Notebook: editing an antibody Fv against a DNA-binding protein

The target was a DNA-binding protein, possibly a single domain of it.

Target sequence: MSGNVWMFSDEIDDEDLEFMSHDYVTYNMACEYYRLGIKPVVCMAHEAGAVYKIRKKVLIRRSIFEAYLREQRKI

The binder was an antibody Fv, a heavy-chain and a light-chain variable domain, each numbered sequentially from its own first residue.

Starting design: VH: QVQLQQSGPEDVKPGASVKISCKASGYSITSSRYSWNWVKQSPGKGLEWLAHIIYGDPPSYNPSLKSRATLTVDKSSSTVYLELRSLTSEDSSVYYCARAGLFPSARDDVYWGQGTTVTVSS VL: DIVMTQTPSSLPVSLGDQASISCRSSQSLDYDDFGSYVEWYLQKPGQSPKLLIYKVSNRASGVPDRFSGSGSGTDFTLKISRVEAEDLGIYYCFQDSHKPSTFGAGTKLELK

Computed backbone of the complex, before any changes:
Amino acid sequence: MSGNVWMFSDEIDDEDLEFMSHDYVTYNMACEYYRLGIKPVVCMAHEAGAVYKIRKKVLIRRSIFEAYLREQRKI
Amino acid sequence: QVQLQQSGPEDVKPGASVKISCKASGYSITSSRYSWNWVKQSPGKGLEWLAHIIYGDPPSYNPSLKSRATLTVDKSSSTVYLELRSLTSEDSSVYYCARAGLFPSARDDVYWGQGTTVTVSS
Amino acid sequence: DIVMTQTPSSLPVSLGDQASISCRSSQSLDYDDFGSYVEWYLQKPGQSPKLLIYKVSNRASGVPDRFSGSGSGTDFTLKISRVEAEDLGIYYCFQDSHKPSTFGAGTKLELK
Repeated sequence: MSGNVWMFSDEIDDEDLEFMSHDYVTYNMACEYYRLGIKPVVCMAHEAGAVYKIRKKVLIRRSIFEAYLREQRKI
Repeated sequence: QVQLQQSGPEDVKPGASVKISCKASGYSITSSRYSWNWVKQSPGKGLEWLAHIIYGDPPSYNPSLKSRATLTVDKSSSTVYLELRSLTSEDSSVYYCARAGLFPSARDDVYWGQGTTVTVSS
Repeated sequence: DIVMTQTPSSLPVSLGDQASISCRSSQSLDYDDFGSYVEWYLQKPGQSPKLLIYKVSNRASGVPDRFSGSGSGTDFTLKISRVEAEDLGIYYCFQDSHKPSTFGAGTKLELK
């Protein structure tokens, strides 16, 4: 089941909880969960200051990115 | 200057696998600012995005591939590979690799290989 | 998946004509502060595709200013103000606002 970033708390399912359990997510995880294209994810994550490079991995700090998405979308 | 050189044409039987390559020269494939893409072009069906990889991230696939594809990278040779398994005649197409910039810019940052023709015939 | 409906499928022109190609998406492609991630490609016979326009309206490097893109929401347009011989080929719109990224079916720009 795909998650929905815009759901109220009483509509959160197990897939939402699994995604929310990660402090950091990959670009692809963000694309899959938020149903966004790779270019907007990369652009927004970088503008939000949510991107971290750890060794050979590029990761998004989920909480920072979600806060940016809410501000961008006015939810 | 970036150049993408793809492997030569493939004639294969149904049910077989093929592994096509895309060698990048003039740029390192270890930059997280670019995606390395595979795009299929069938006669009369236009273009379909198949898969990409960004260095530091696992590959991502179009669900249309039904888990029949594997995208890999050989860092030492700057080569991206696409393996397609369980081939049918519907897989007969031209396959392009493309390097795309992840940030829009005024400069042309999408480079394409010359294409690899795969023909699946009995 | 987002369907990109491209019209017309074939566009016969004379050199010097204006040309207009439409692409309509099955859902809005807009992000409030970011706009839309729509690109236009030209594929000439026997060649790989080439990027013309990114982010709806920005010309890629080396693309002549007779090419212009516009649109928002679900409706996007590529215009060529004066068609030249090197402009002939198949034009594709492409969206990367939603996953998976998808192409339109193409518009063949050809001589009458």

Every structure below was computed, and so was every rise, fall or lack of change in binding; nothing was measured, and whether any of these designs really binds is unknown.

In the starting model, the heavy chain covered the target's T26-N28 stretch and the helix face bearing I38 and V42. Heavy-chain H52 and I54 packed against I38, D57 and P58 hydrogen-bonded to N28, and L102 and F103 rested on V42. The light chain took the neighboring side. Its Y31 and Y37 lay against P40, F34 sat among C43, M44, E47 and Y68, and E39 and K99 formed salt bridges with K39 and E32. Light-chain D96 and S97 held the G37-K39 stretch. This design was the first reference; each mutant was built on the reference of its day and compared with it.

Trial 1. The edit was heavy-chain L102->H, in CDR-H3. L102 had packed its greasy side chain on target I38 and V42. Given this edit, the binder was predicted to bind the target worse, and the reference stayed. The mutant's bound structure could not be modelled reliably, so its new contacts are unknown. A likely reason is that histidine, more polar than leucine, suited the two aliphatic residues less well.

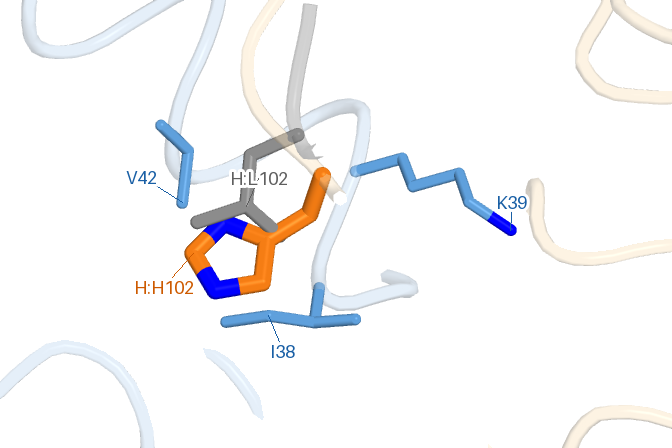
Close-up of heavy-chain L102->H, with the old side chain in gray, the new one in orange and target residues I38, K39 and V42 in blue. Here and below, any dashes link polar atoms that lie close in one sampled model; the text goes by what most predictions agree on, which may be fewer bonds.

Trial 2. The edit was light-chain D96->H, in CDR-L3. D96 had packed on target G37 and K39, and its side chain had hydrogen-bonded to the backbone of K39. The verdict on D96->H was reduced predicted binding, so the reference was kept. Again no dependable model of the bound mutant emerged. Histidine lacks aspartate's full negative charge, which probably mattered beside a lysine.

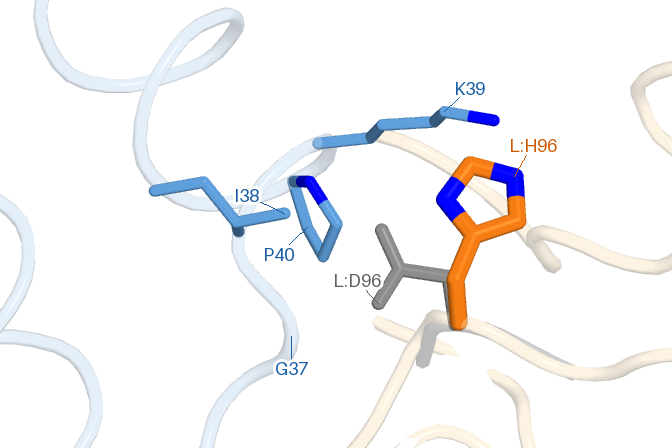
Close-up of light-chain D96->H, laid onto the earlier design's pose, with target residues G37, I38, K39 and P40.

Trial 3. Two heavy-chain edits were made together: Y55->F in CDR-H2 and L102->V in CDR-H3. Y55 had no steady contact with the target, while L102 still packed on I38 and V42. The double mutant was predicted to associate with the target less readily than the reference, which therefore stood. Its bound pose was too uncertain to read contacts from. Valine is smaller than leucine and may have filled the space over I38 and V42 less well, but the two edits were not separated, so neither can be blamed alone.

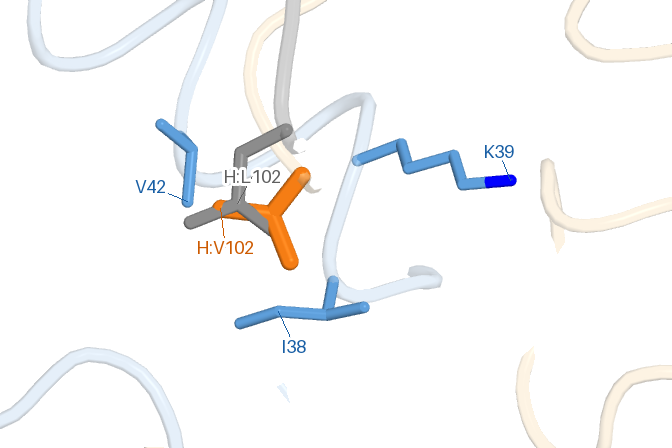
Close-up of heavy-chain L102->V, with target residues I38, K39 and V42.

Trial 4. The edit was light-chain D96->Y, at the position already tried as histidine. The reference still had aspartate there, against G37 and K39 and bonded to the K39 backbone. Due to D96->Y, the interaction was predicted to be undermined, and the reference did not change. The model gave no trustworthy placement for this mutant either. Tyrosine brings bulk and no negative charge; as with histidine, the missing charge near K39 is the simplest explanation, though an inferred one.

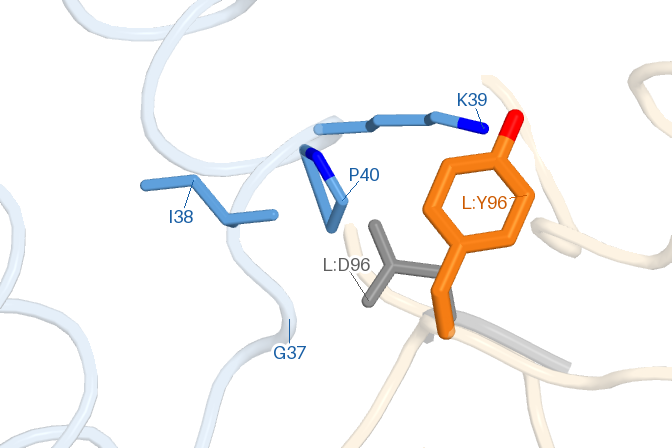
Close-up of light-chain D96->Y, laid onto the earlier design's pose, with target residues G37, I38, K39 and P40.

Trial 5. The edit was light-chain Y37->F, in CDR-L1, which removes one hydroxyl group. Y37 had packed on target K39 and P40, with no hydrogen bond seen from it. Through this edit the binder's predicted affinity for the target rose by a large margin, and the mutant became the reference. F37 kept K39 and P40 and added C43. Nearby, heavy-chain P104 now packed on C43 and light-chain D33 hydrogen-bonded to Y68. Probably the hydroxyl had been a polar group without a partner in a largely nonpolar spot.

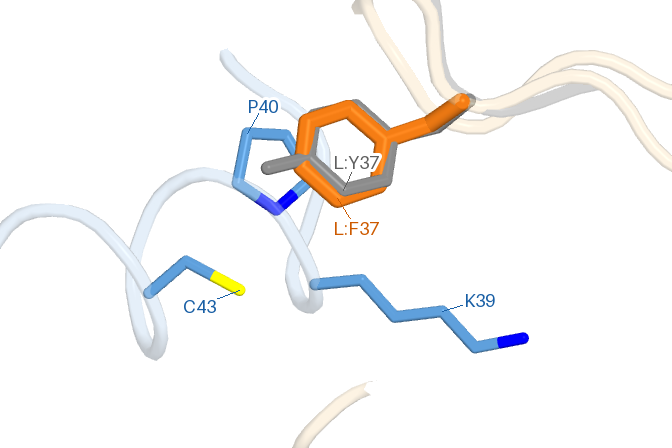
Close-up of light-chain Y37->F, with target residues K39, P40 and C43.

Trial 6. Two edits were combined: heavy-chain G56->N in CDR-H2 and light-chain F37->Y, which put the tyrosine back. G56 had made a backbone hydrogen bond to target K57; F37 had packed on K39, P40 and C43. With both edits, the binder was predicted to bind the target far worse, and the reference kept G56 and F37. N56 hydrogen-bonded through its side chain to the backbone of K56 instead. Y37 touched the same three residues as F37, but the P104 contact with C43 and the D33 bond to Y68 were gone. The returning hydroxyl is a plausible cause, given trial 5, yet the share due to G56->N cannot be told.

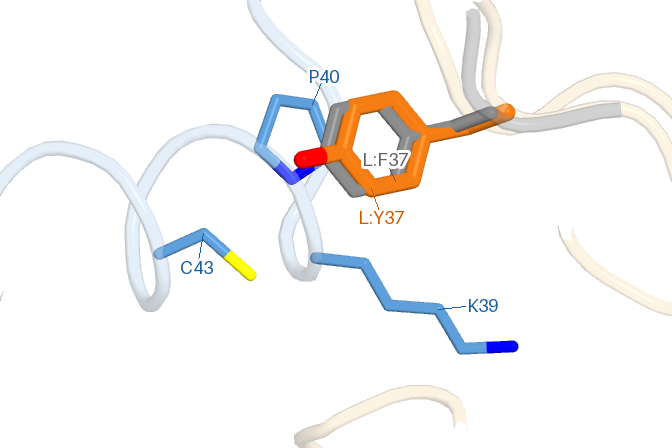
Close-up of light-chain F37->Y, with target residues K39, P40 and C43.

Trial 7. Two edits were again made at once: heavy-chain P58->T in CDR-H2 and light-chain D32->E in CDR-L1. P58 had made a backbone hydrogen bond to target N28, and D32 had packed on Q72. The verdict on the pair was improved predicted binding, and the double mutant became the reference. T58 kept the backbone bond, while E32 hardly met Q72. Heavy-chain H52 now packed on N28, and the D57 side chain hydrogen-bonded to T26 and to the N28 backbone. These gains lay near T58, which hints at the heavy-chain edit, but the pair was never split.

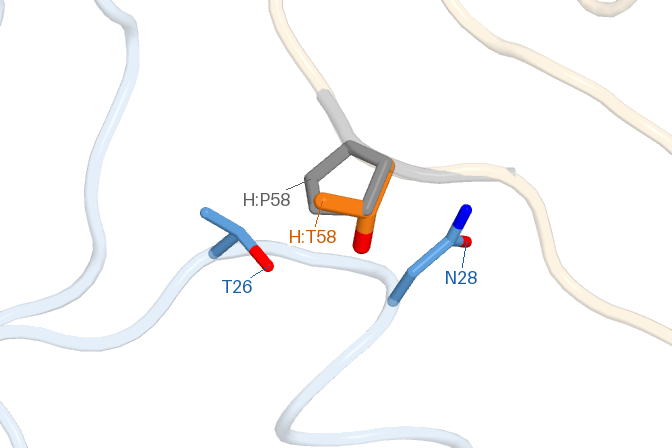
Close-up of heavy-chain P58->T, with target residues T26 and N28.

Trial 8. The edit was heavy-chain G101->Q, in CDR-H3. G101 had only grazed target K39. This mutant was predicted to associate with the target about as readily as the reference, which was retained. Q101 did no more than graze K39 in turn. A longer polar side chain that found no firm partner would be expected to change little.

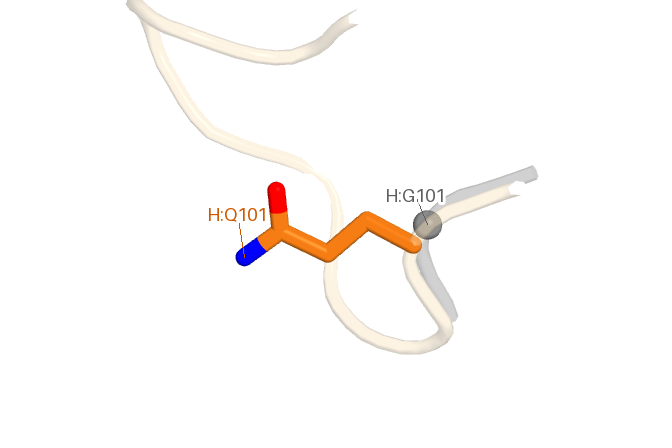
Close-up of heavy-chain G101->Q, where no target residue is close enough to be drawn.

Trial 9. The edit was light-chain F37->V. F37 had packed on target K39, P40 and C43. Due to F37->V, the interaction was predicted to be badly undermined, far below the reference, which remained in place. V37 still reached K39 and P40 but not C43. Light-chain F34 moved onto P40 and lost M44 and E47, and the D33 bond to Y68 disappeared. Valine is nonpolar too, so the likely shortfall was the size and flat surface of the ring.

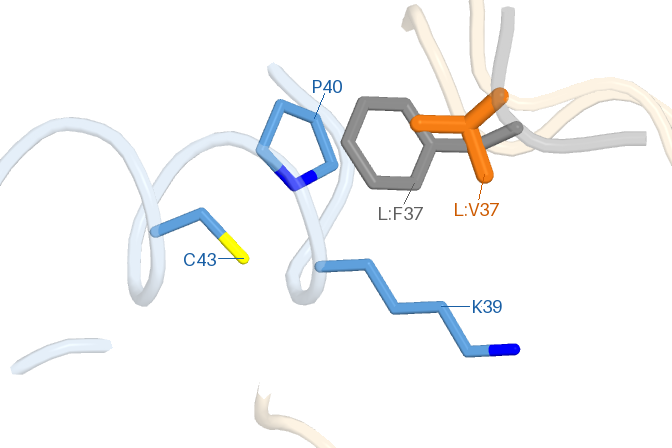
Close-up of light-chain F37->V, with target residues K39, P40 and C43.

Trial 10. The edit was light-chain F37->P, with the same starting contacts on K39, P40 and C43. Through it, the binder's predicted affinity for the target fell, and F37 was kept in the reference. P37 packed on P40 alone. F34 again gained P40 and lost M44 and E47, while the D33 backbone picked up a hydrogen bond to Q72. Proline, like valine, is nonpolar but has no aromatic ring to cover this patch, which probably outweighed the new bond.

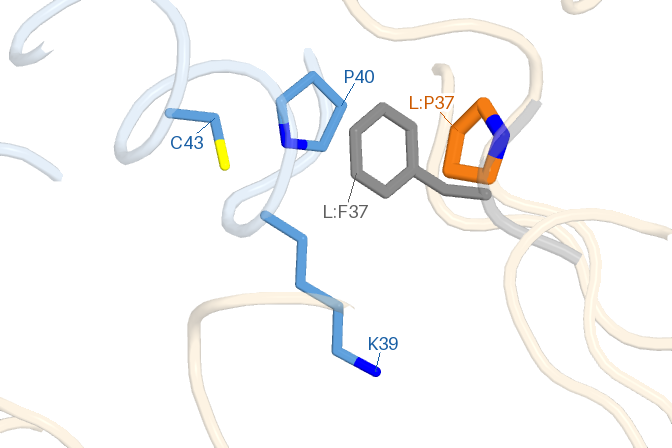
Close-up of light-chain F37->P, with target residues K39, P40 and C43.

Trial 11. The edit was light-chain S97->T, in CDR-L3, which adds a methyl group. S97 had bonded backbone to backbone with target G37. Given this edit, the binder was predicted to bind the target worse, and the reference held. T97 kept the G37 bond, and F34 gained packing on Y68. However, D33 lost its bond to Y68, and D96 lost its side-chain bond to the I38 backbone. The added methyl may have disturbed these neighbors, though the contacts do not show how.

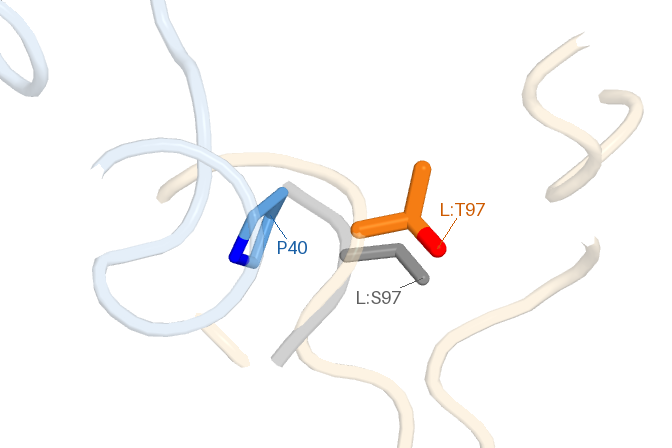
Close-up of light-chain S97->T, with target residue P40.

Trial 12. The edit was light-chain F34->V, in CDR-L1. F34 had packed on target C43, M44 and E47. The verdict on F34->V was reduced predicted binding, and the reference stayed as it was. V34 kept C43 and M44 but lost E47, and heavy-chain P104 came away from C43. E32 and D33 gained contacts with Q72, evidently not enough to compensate. The smaller side chain probably covered less of the helix surface.

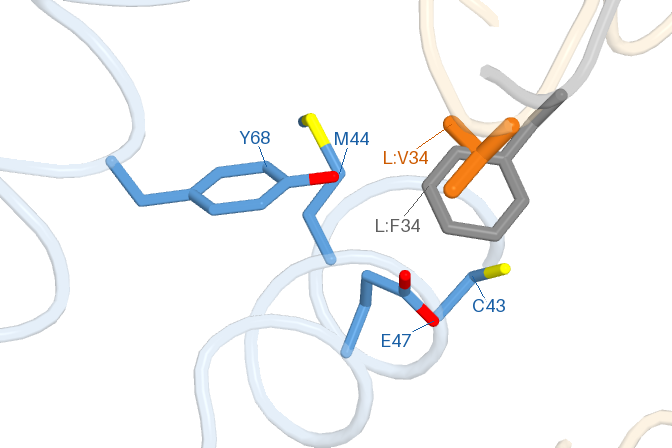
Close-up of light-chain F34->V, with target residues C43, M44, E47 and Y68.

Trial 13. The edit was light-chain K99->W, in CDR-L3. K99 had packed on target C31, E32 and R35, formed a salt bridge with E32 and bonded backbone to backbone with R35. This mutant was predicted to associate with the target more readily than the reference, and it took over that role. W99 gave up the salt bridge but kept the packing and the backbone bond, and added L36. Heavy-chain S60 gained a hydrogen bond to E32, while H52 lost its packing on N28. Tryptophan's broad aromatic surface apparently repaid the lost charge pair.

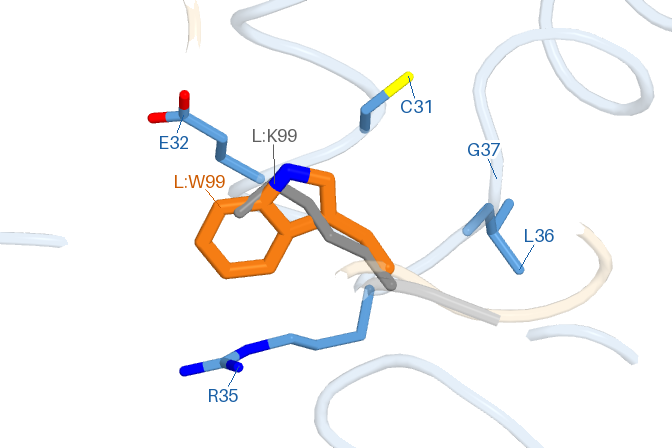
Close-up of light-chain K99->W, with target residues C31, E32, R35, L36 and G37.

Trial 14. The edit was light-chain W99->S. W99 had covered C31, E32, R35 and L36 and held the R35 backbone. Due to W99->S, the interaction was predicted to be undermined, and the reference kept its tryptophan. S99 retained the backbone bond and touched R35 and L36, but C31 and E32 were uncovered and the S60 bond to E32 was lost. Heavy-chain R107 found new contacts at K39. The lost aromatic surface is the likeliest reason.

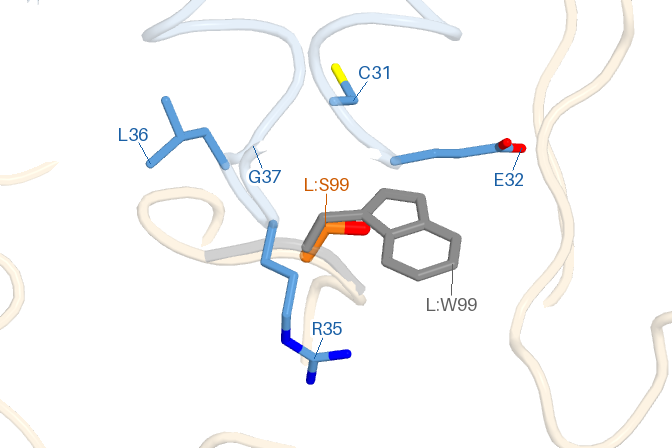
Close-up of light-chain W99->S, with target residues C31, E32, R35, L36 and G37.

Trial 15. The edit was heavy-chain F103->W, in CDR-H3. F103 had packed on target V42 and H46. Through this edit the binder was modified, but its predicted affinity for the target held roughly steady, and the reference was not replaced. W103 packed on the same two residues, although P104 lost C43. One large aromatic side chain had replaced another, which probably explains the small effect.

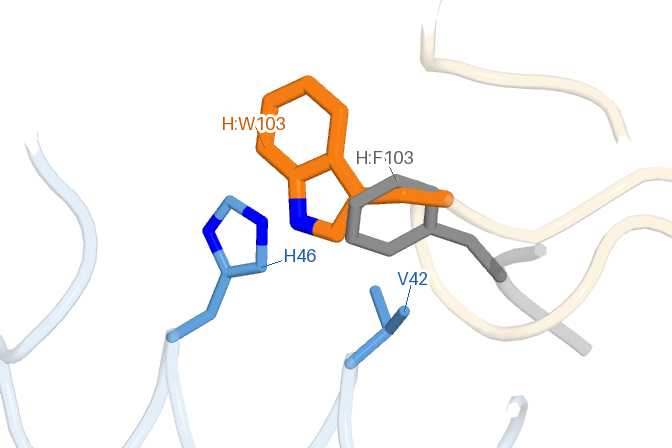
Close-up of heavy-chain F103->W, with target residues V42 and H46.

Trial 16. The edit was light-chain W99->G, removing the side chain that had packed on C31, E32, R35 and L36. With it, the binder was predicted to bind the target worse, and W99 stayed in the reference. G99 kept only the backbone bond to R35. The S60 bond to E32 and the packing of light-chain Y31 on L36 were also lost. The backbone bond alone apparently could not stand in for the aromatic side chain.

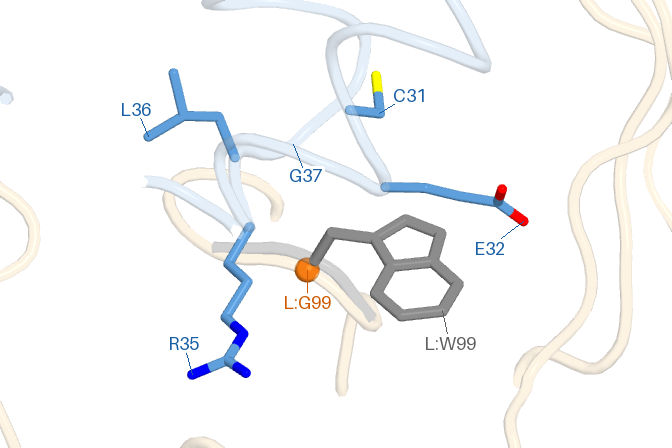
Close-up of light-chain W99->G, with target residues C31, E32, R35, L36 and G37.

Trial 17. The edit was light-chain F37->Q. F37 had packed on target K39, P40 and C43. The verdict on F37->Q was reduced predicted binding, and the reference was unchanged. Q37 packed on P40 only, and the D33 bond to Y68 was lost, though heavy-chain R107 gained packing on K39. A polar, non-aromatic side chain probably suited this patch poorly.

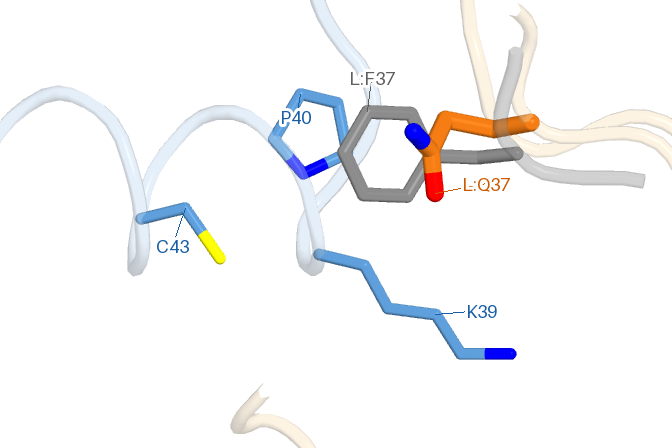
Close-up of light-chain F37->Q, with target residues K39, P40 and C43.

The best design overall was the mutant from trial 13, carrying heavy-chain P58->T and light-chain D32->E, Y37->F and K99->W. It was predicted to bind far better than the starting design.

Final design: VH: QVQLQQSGPEDVKPGASVKISCKASGYSITSSRYSWNWVKQSPGKGLEWLAHIIYGDTPSYNPSLKSRATLTVDKSSSTVYLELRSLTSEDSSVYYCARAGLFPSARDDVYWGQGTTVTVSS VL: DIVMTQTPSSLPVSLGDQASISCRSSQSLDYEDFGSFVEWYLQKPGQSPKLLIYKVSNRASGVPDRFSGSGSGTDFTLKISRVEAEDLGIYYCFQDSHWPSTFGAGTKLELK

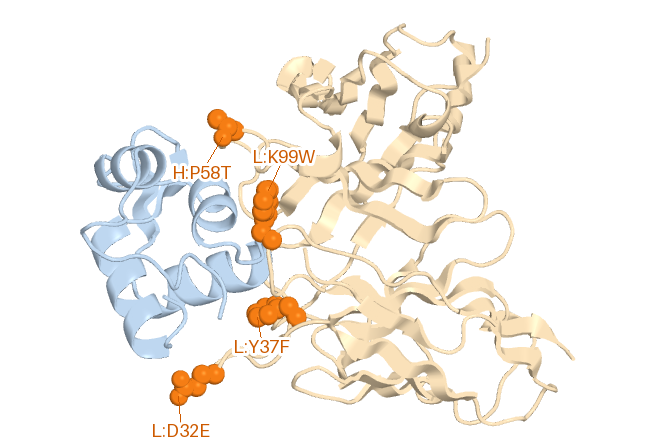
The whole final complex, with the target in pale blue, the binder in pale orange and the side chains that differ from the start as orange spheres.

What the predictions favor for this target is a binder with aromatic surface at a few fixed points and charge at others. Light-chain position 37, over K39, P40 and C43, wants phenylalanine: tyrosine, valine, proline and glutamine all ranked lower, although the tyrosine's return came with a second edit. Position 99, over C31, E32, R35 and L36, favors tryptophan over lysine, serine or glycine. Position 34 favors phenylalanine over valine against the helix at C43, M44 and E47.

Light-chain D96 is best left as a small acid beside K39, since histidine and tyrosine both fared worse, and S97 is best left without an added methyl. On the heavy chain, position 102 favors leucine against I38 and V42; histidine ranked lower, and so did valine, in company with Y55->F. Position 103 accepted either phenylalanine or tryptophan, and position 101 tolerated glutamine without benefit. The gain with T58 and E32 belongs to the pair until they are tested apart.

The modelled contacts also suggest keeping heavy-chain D57 at T26 and N28, and light-chain E39 at K39, though neither was varied. The main things to avoid are shrinking the aromatic side chains at light-chain 34, 37 and 99, placing a polar group at 37, and giving up the negative charge at 96.